# Side-chain swaps in a nanobody against a molybdopterin-binding oxidoreductase

The target was a molybdopterin-binding oxidoreductase from Rhodocyclales, or possibly one domain of it: MRHHILGTVAIPEDVWWSDEFAWNPVAQATTRSLTGARLVQLGVKLKGRPITLASSERGGWVTRGTVLSLRALADVPGATYTLTLADGRTFTVAFDADRDFIAAPVRPAADMTDASKYRVTLPLIEV

The starting nanobody, numbered sequentially rather than by an antibody scheme, was: QVQLVESGGGLVQAGGSLRLSCAASGSTLSTYNVGWYRQAPGKQRDFLAVINDDGRTYYADSVKGRFTISRDNAKNTAYLQMNSLKVEDTAVYYCAAQSVLEPAGQYWGQGTQVTVSS

Here is the predicted structure of the unmutated complex.
């Protein structure tokens, strides 16, 4: 299986970029005037493009050991990392503190090991 | 804390080979993932290869089959064997290391120049 690489952490390719096509680099606010006319305000977003890497219902599971390595990257204040997607595209990213790092076991058990599988949502942002 | 020093770069003709070394001090690499990146002037830093603390390896498609990452924990050193070198492999090559145990970010070497001539 091909992998994404975040710094030195390998992530299976089926932890996929779930918001690749949802982001708009131009911020738009729409309001109504007192006469009902549609008012549109535009601005260039100062915050970078979100890159959310997420498991699906059917796959994109990572080992607990990988989750711990990713958590360690996320816990370093101000750090940036090179993200290399499985398709070769490369970004400089940080973990976005405004969104949740999510990791939940596929099959919860009292005695999880480093080999146990987790679903993840990795809240990256291009910087 | 770990300090990384790359060596083994230089000038080589296309089709040739080089082996880069990444020597670590200050900590043992045995609990680190180690990776190699390169950066050509005016270009984004590119991932090449990574070796986990458990020995698993991952490669960028552009170098798979030509480059081999390895480690020797007894010498506290990681290696990048580069074969069938091409002019487009010309860049500064960087070693990176990240502890798998602690949230310490990534450590980088200062880089070694590789120049591939036609």
């Amino acid at each position: 299986m091909r992998h994404h690489i975040l710094g030195t952490v390998a992530i299976p390719e089926d932890v996929w970029w779930s918001d690749e096509f949802a982001w708009n680099p131009v911020a738009q606010a729409t309001t109504r005037s007192l006469t009902g006319a549609r008012l549109v305000q535009l601005g260039v977003k100062l915050k970078g493009r979100p890159i959310t890497l997420a498991s699906s219902e059917r796959g994109g599971w990572v080992t607990r050991g990988t989750v711990l390595s990713l958590r360690a990257l996320a816990d370093v204040p101000g750090a940036t990392y090179t993200l290399t997607l499985a398709d070769g595209r490369t970004f400089t990213v940080a973990f976005d503190a405004d969104r949740d790092f999510i990791a939940a076991p596929v099959r919860p058990a009292a005695d999880m090991t480093d080999a146990s599988k987790y679903r993840v949502t990795l809240p990256l942002i291009e910087v | 804390q770990v300090q990384l020093v790359e060596s083994g770069g230089g000038l080589v003709q296309a089709g040739g080979s080089l082996r880069l070394s990444c020597a670590a001090s200050g900590s043992t690499l045995s609990t680190y993932n180690v990776g190699w990146y390169r950066q050509a002037p005016g270009k984004q830093r590119d991932f090449l290869a990574v070796i986990n603390d458990d020995g698993r390896t991952y490669y960028a498609d552009s170098v798979k089959g030509r480059f081999t990452i390895s480690r020797d924990n007894a010498k506290n050193t990681a290696y990048l064997q580069m074969n069938s070198l091409k002019v487009e492999d010309t860049a500064v090559y960087y070693c990176a290391a990240q502890s798998v145990l602690e949230p310490a970010g990534q450590y980088w070497g200062q880089g070694t120049q590789v120049t591939v001539s036609s």

All structures and binding effects described here were predicted by computation, and none was measured.

## N33G/G105M

Predicted binding of the N33G/G105M candidate showed a large loss relative to the starting design. In the binder's CDR1, N33 had lain against target T8 and hydrogen-bonded to its backbone, while G105 in CDR3 had grazed target V76 and Y81. The candidate could not be placed reliably on the target. Either the missing amide or the added methionine bulk could have been responsible.

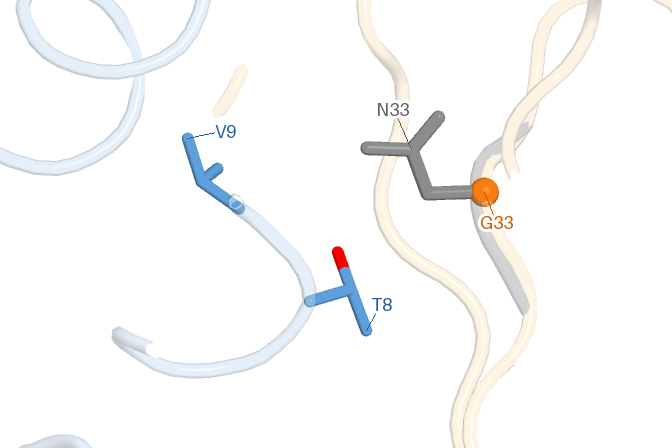
N33G laid onto the earlier pose near target T8 and V9, with the old side chain gray, the new one orange and target residues blue. In every panel, a dashed line is a polar contact in that particular model; the text follows the consensus of the predictions, so the two can differ.

## T31D/Q98L/V100T/Q106L

After T31D/Q98L/V100T/Q106L, modelled binding was far worse than that of the current lead, still the starting design. Binder Q98 had hydrogen-bonded to target T8 and rested on L73, and binder Q106 had lain against target G7 and Y81. The other two positions had made little or no contact. The leucines removed two amides from the interface, but no dependable pose emerged to show which swap mattered.

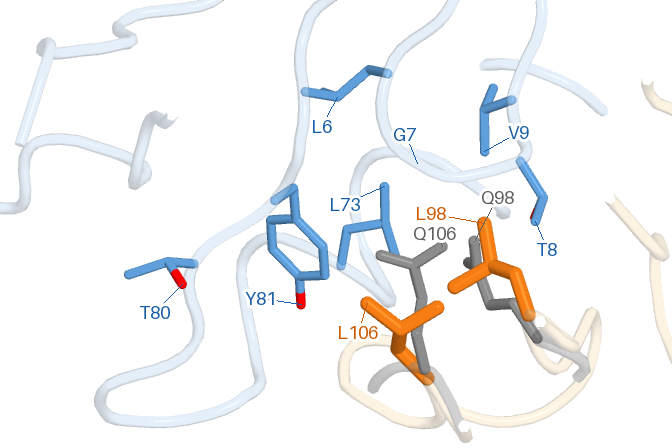
Q98L and Q106L on the earlier pose, near target G7, T8, L73 and Y81.

## Q98M/P103W

The Q98M/P103W change was predicted to hurt binding severely, and left the binder's placement uncertain. Methionine could not be expected to reproduce the hydrogen bond from Q98 to target T8. Tryptophan replaced a compact, rigid proline that had sat against A72 in a target helix, so crowding or a reshaped CDR3 was also plausible.

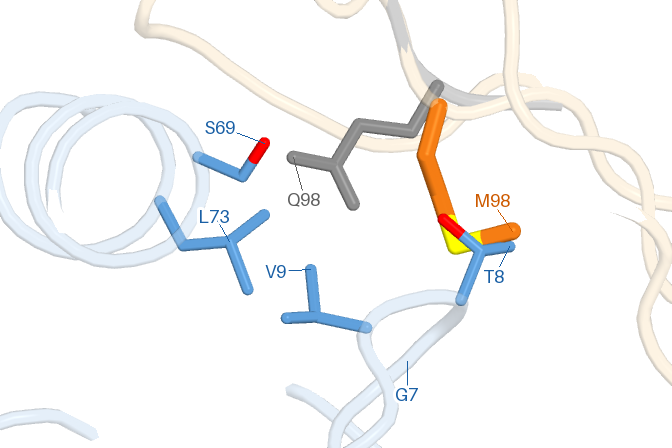
Q98M on the earlier pose, near target T8, S69 and L73.

## N52E/Q98L/V100T/A104S

Predicted affinity improved with N52E/Q98L/V100T/A104S, and this candidate became the current lead. Binder L98 gave up the glutamine's hydrogen bond to target T8 but lay against both S69 and L73, a reasonable setting for an aliphatic side chain. The other new residues made only glancing contacts: E52 with target A10, T100 with S69, and S104 with A72 and V76.

The binder's unchanged Q106 left target Y81 and formed hydrogen bonds to the backbone and side chain of T8. It may thus have taken over the polar role of Q98, which would explain why Q98L and V100T had fared badly alongside Q106L. No single swap could be credited.

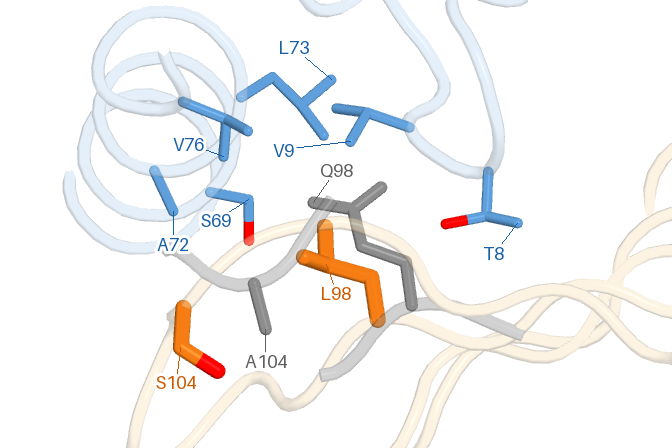
Q98L and A104S with target T8, S69, A72, L73 and V76.

## Y59W/A97N

Carrying Y59W/A97N, the nanobody was expected to be a much weaker binder than the current lead. Binder Y59 had only brushed target M1, as A97 had T8, and the candidate had no well-defined pose. Such light contacts did not explain the loss, although both replacements were larger and may have lacked room.

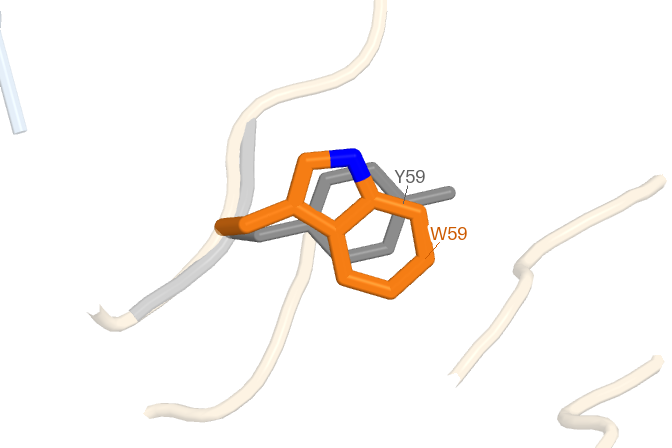
Y59W on the earlier pose, with no target residue close enough to be drawn.

## N33D/A97P

For N33D/A97P, the computed result was a large loss of binding relative to the current lead, with no reliable placement. Binder N33 had hydrogen-bonded to the backbone of target T8, and aspartate lacks asparagine's donor group. Proline at binder position 97, on the fringe of T8, may also have distorted the base of CDR3.

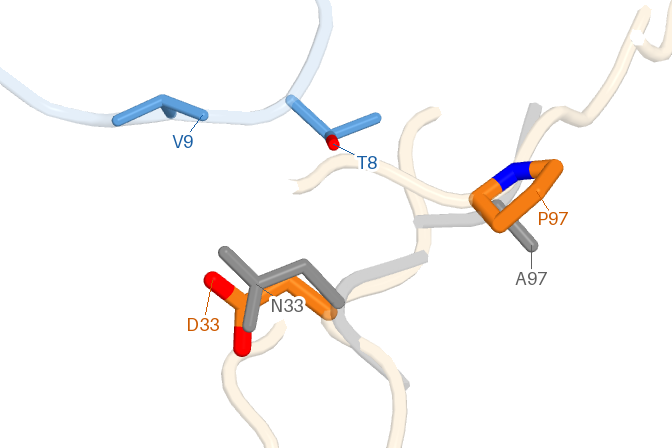
N33D and A97P on the earlier pose, beside target T8 and V9.

## G35S/Y58F/Y59G/L98G

Binding after G35S/Y58F/Y59G/L98G was predicted to be worse than that of the current lead. Binder S35 and N33 gained close contact with target T8, and G59 still skimmed target M1. However, F58 kept target H3 and A10 while losing I5, and G98 no longer covered target S69 and L73. Binder Q106 also lost its bond to the T8 side chain and returned to Y81. The new contacts apparently could not repay these losses.

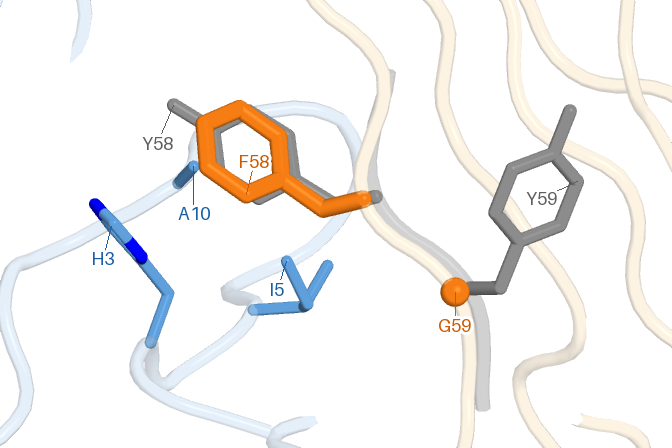
Y58F and Y59G with target H3, I5 and A10.

## Y58S/A96F/S104L/Q106I

The Y58S/A96F/S104L/Q106I change greatly hurt modelled binding, and no trustworthy pose was found. Serine removed the binder ring that had covered target H3, I5 and A10, while isoleucine could not supply the hydrogen bonds of the Q106 amide to target T8. The other swaps added bulk where contact had been faint. Any of the four could have contributed.

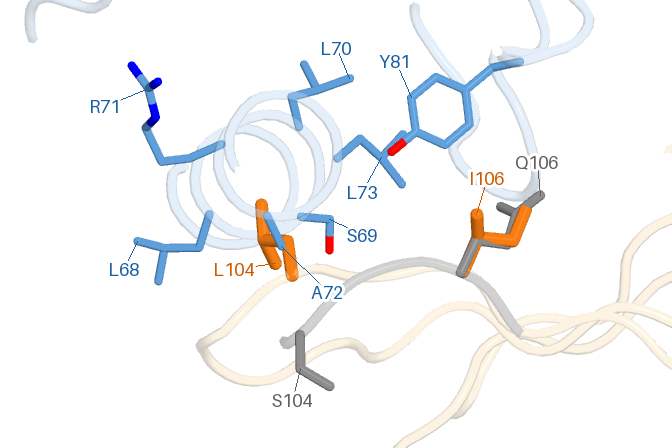
Q106I and S104L on the earlier pose, near target S69, A72, L73 and Y81.

## N33S/R56S

Predicted affinity was compromised by N33S/R56S. Binder S33 touched target T8 without the backbone hydrogen bond, perhaps because serine was too short, and position 56 made no lasting contact in either form. Binder E52 gained a bond to the target A10 backbone, and P103 met target D75. Against that, binder Y37 lost its packing against G7, L98 its contact with S69, and Q106 its bond to the T8 side chain.

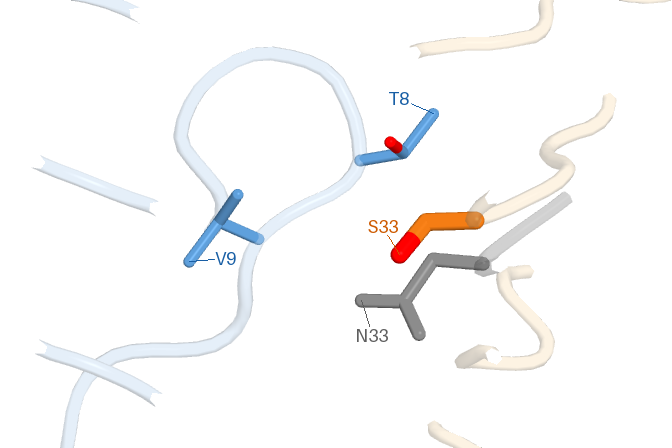
N33S beside target T8 and V9.

## A96S/A97G

With A96S/A97G, the nanobody was predicted to bind far more weakly than the current lead. Both alanines had grazed target T8; S96 still did, whereas G97 made no stable contact. Binder Y37, Q44 and Y58 lost packing against target G7, T90 and I5, respectively. Binder N33 and L98 closed on T8 and D61 formed a salt bridge with target R2, but these gains did not compensate. A more flexible CDR3 base may have shifted the whole binding face.

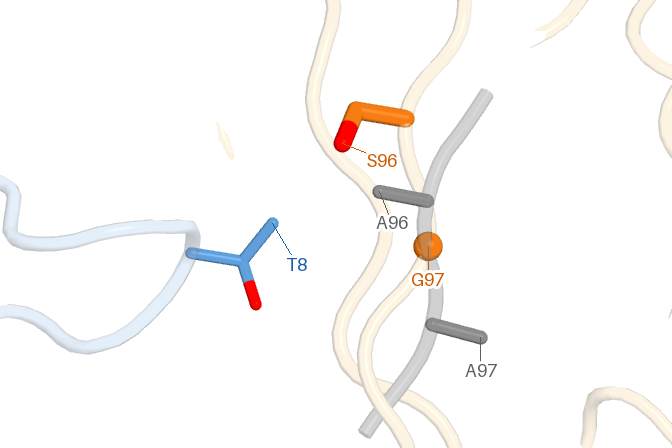
A96S and A97G beside target T8.

## V34I/R56Y

Computed binding of V34I/R56Y showed a large loss against the current lead, and the complex had no settled arrangement. Binder V34 had scarcely reached target T8, and R56 had had no consistent partner on the target, so the contacts offered no explanation.

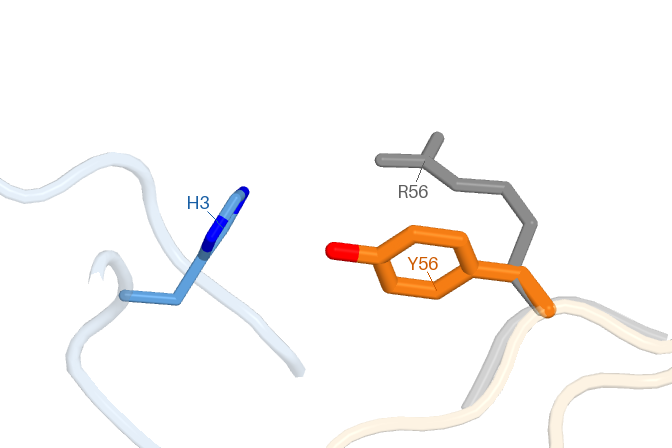
R56Y on the earlier pose, near target H3.

## P103I/G105M

After P103I/G105M, expected binding was far poorer than that of the current lead. Binder P103 had rested on target A72, with G105 just reaching A72 and V76. The new contacts could not be assigned with confidence. Proline and glycine have unusual backbone preferences, so replacing them may have altered how CDR3 turned beside the target helix.

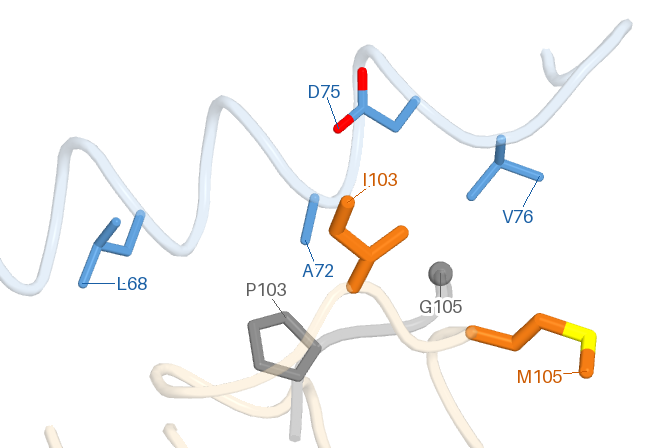
P103I and G105M with target L68, A72, D75 and V76.

## G35R/V50A/Y59R/G105L

The G35R/V50A/Y59R/G105L change was computed to harm binding badly, leaving no credible pose. Binder V50 had pressed against target T8, and G35 had lain at its edge. Alanine trimmed the first contact while arginine put a long, charged chain at the second, plausibly spoiling the fit around T8. The other swaps altered positions that had only skimmed the target.

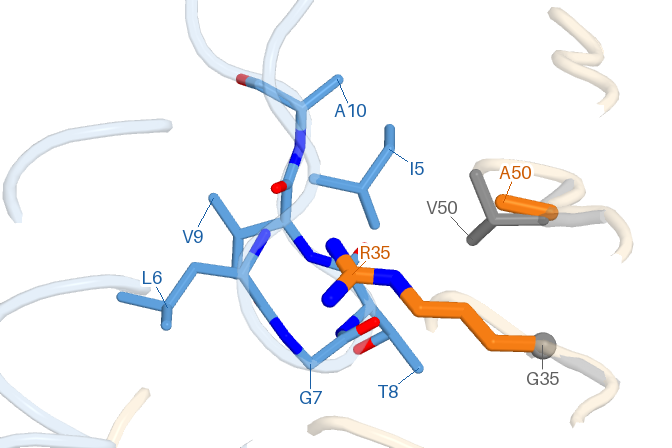
G35R and V50A on the earlier pose, along target I5 to A10.

## Y58R/L98N/T100L/Q106D

Modelled affinity was heavily compromised by Y58R/L98N/T100L/Q106D, and the binder could not be positioned reliably. Its Y58 had covered target H3, I5 and A10, and its L98 had met S69 and L73; charged or polar replacements probably suited these partly nonpolar patches less well. Aspartate at binder position 106 was shorter than glutamine and had no side-chain donor for target T8.

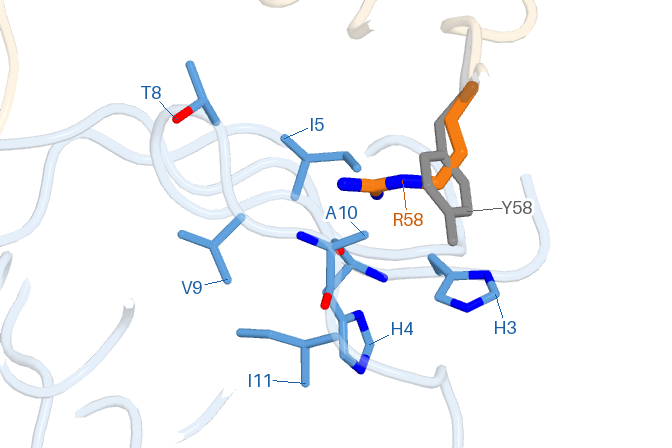
Y58R on the earlier pose, near target H3, I5 and A10.

## E52N/L98Q/E102R/G105E

Carrying E52N/L98Q/E102R/G105E, the nanobody was predicted to be a much weaker binder than the current lead. Two swaps restored starting residues, one removing the leucine from target S69 and L73. Those residues had allowed a defined pose in the starting design, yet this candidate had none. Suspicion therefore also fell on the charge reversal at binder position 102, which had made no regular contact, and on the new glutamate near target A72 and V76.

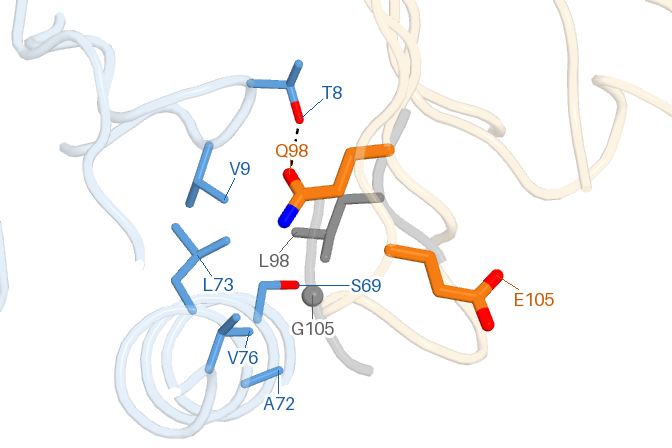
L98Q and G105E with target T8, S69, A72, L73 and V76.

## V34I/S99D

For V34I/S99D, predicted binding showed a gain over the current lead, and both swaps were carried forward. Binder I34 brushed target T8 as valine had, and D99, like serine, made no persistent contact. The contact gained was at neighbouring N33, which again packed against T8. The effect was probably indirect, perhaps through loop positioning, and neither swap was isolated. Since I34 was tolerated here, R56Y became the likelier cause of the V34I/R56Y loss.

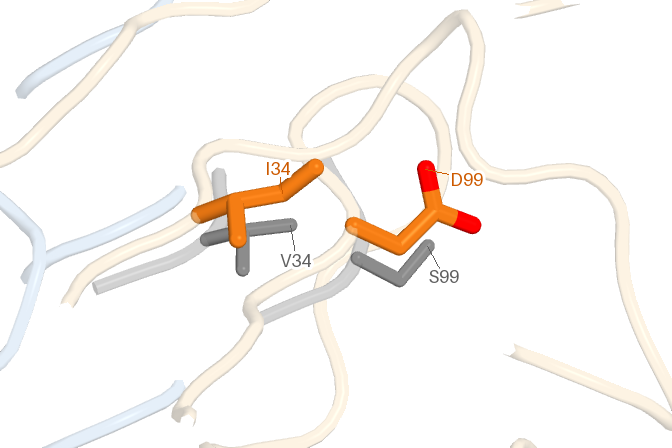
V34I and S99D, with no target residue close enough to be drawn.

## E52N/D54Y/T100V/Q106E

Binding after E52N/D54Y/T100V/Q106E was modelled as far worse than that of the current lead, without a dependable pose. Binder Q106 had lain against target G7 and T8 and bonded to the threonine's backbone and side chain. Glutamate kept the shape but added charge and removed the donor. It was a plausible cause, since the other positions had made little or no contact, but it was not tested alone.

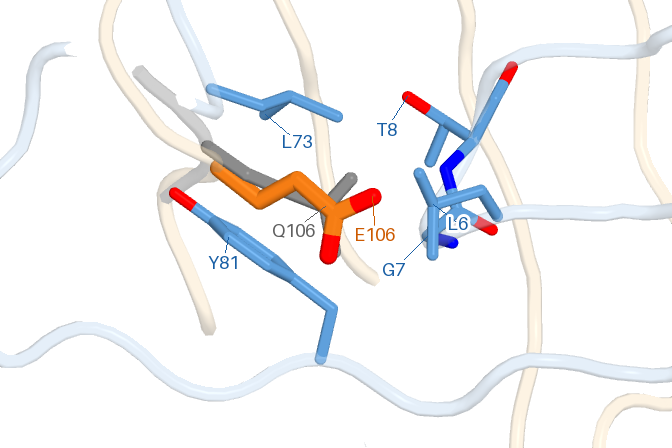
Q106E on the earlier pose, near target G7, T8, L73 and Y81.

## R56G/S104F

The R56G/S104F change was predicted to hurt binding sharply. Binder position 56 still had no stable partner, and F104 only grazed target V76, where serine had brushed both A72 and V76. Neighbouring P103 moved from target L68 and S69 to A72. The ring may have displaced CDR3, although glycine could also have loosened CDR2.

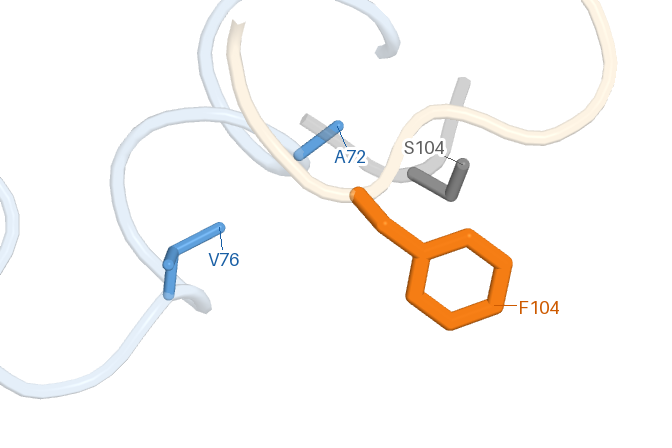
S104F beside target A72 and V76.

## The design carrying V34I/N52E/Q98L/S99D/V100T/A104S

The best design overall combined N52E/Q98L/V100T/A104S with V34I/S99D. It had a confidently modelled interface and was predicted to bind far better than the starting nanobody.

Its sequence was: QVQLVESGGGLVQAGGSLRLSCAASGSTLSTYNIGWYRQAPGKQRDFLAVIEDDGRTYYADSVKGRFTISRDNAKNTAYLQMNSLKVEDTAVYYCAALDTLEPSGQYWGQGTQVTVSS

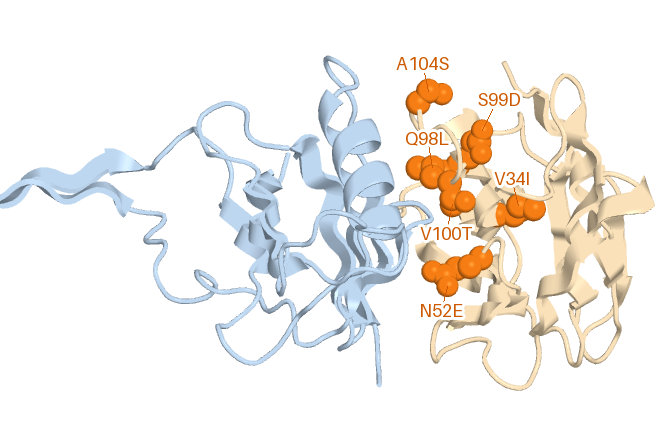
The whole final complex, with the target pale blue, the binder pale orange and side chains that differ from the start as orange spheres.

## What the predictions favored

The predictions favored a binder that surrounded the target's G7–T8 loop with hydrogen-bonding partners. Amides at binder positions 33 and 106 bonded to T8, the tyrosine at 37 bonded to the G7 backbone, and V50 supplied nonpolar contact with T8. Every candidate that replaced N33 or Q106 fared worse, though always in company with other swaps.

Around that centre, the preferred binder laid aromatic rings on the target strands, with F47 against I5 and T84 and Y58 against H3, I5 and A10. Against the target helix it placed aliphatic L98 on S69 and L73, and compact P103 on L68 and S69. Polar framework residues completed the interface, Q44 bonding to target T92 and D61 pairing with target R2. The framework positions were never varied, so their roles rested on the modelled contacts alone.

The predictions also favored keeping binder positions 35, 96, 97, 104 and 105 small, although smaller was not always better, as A96S/A97G showed. The changes to avoid, as far as combined swaps could reveal them, were removing the amides around target T8, replacing binder Y58 or R56, disturbing the alanines at the base of CDR3, and adding bulk at binder positions 103 to 105.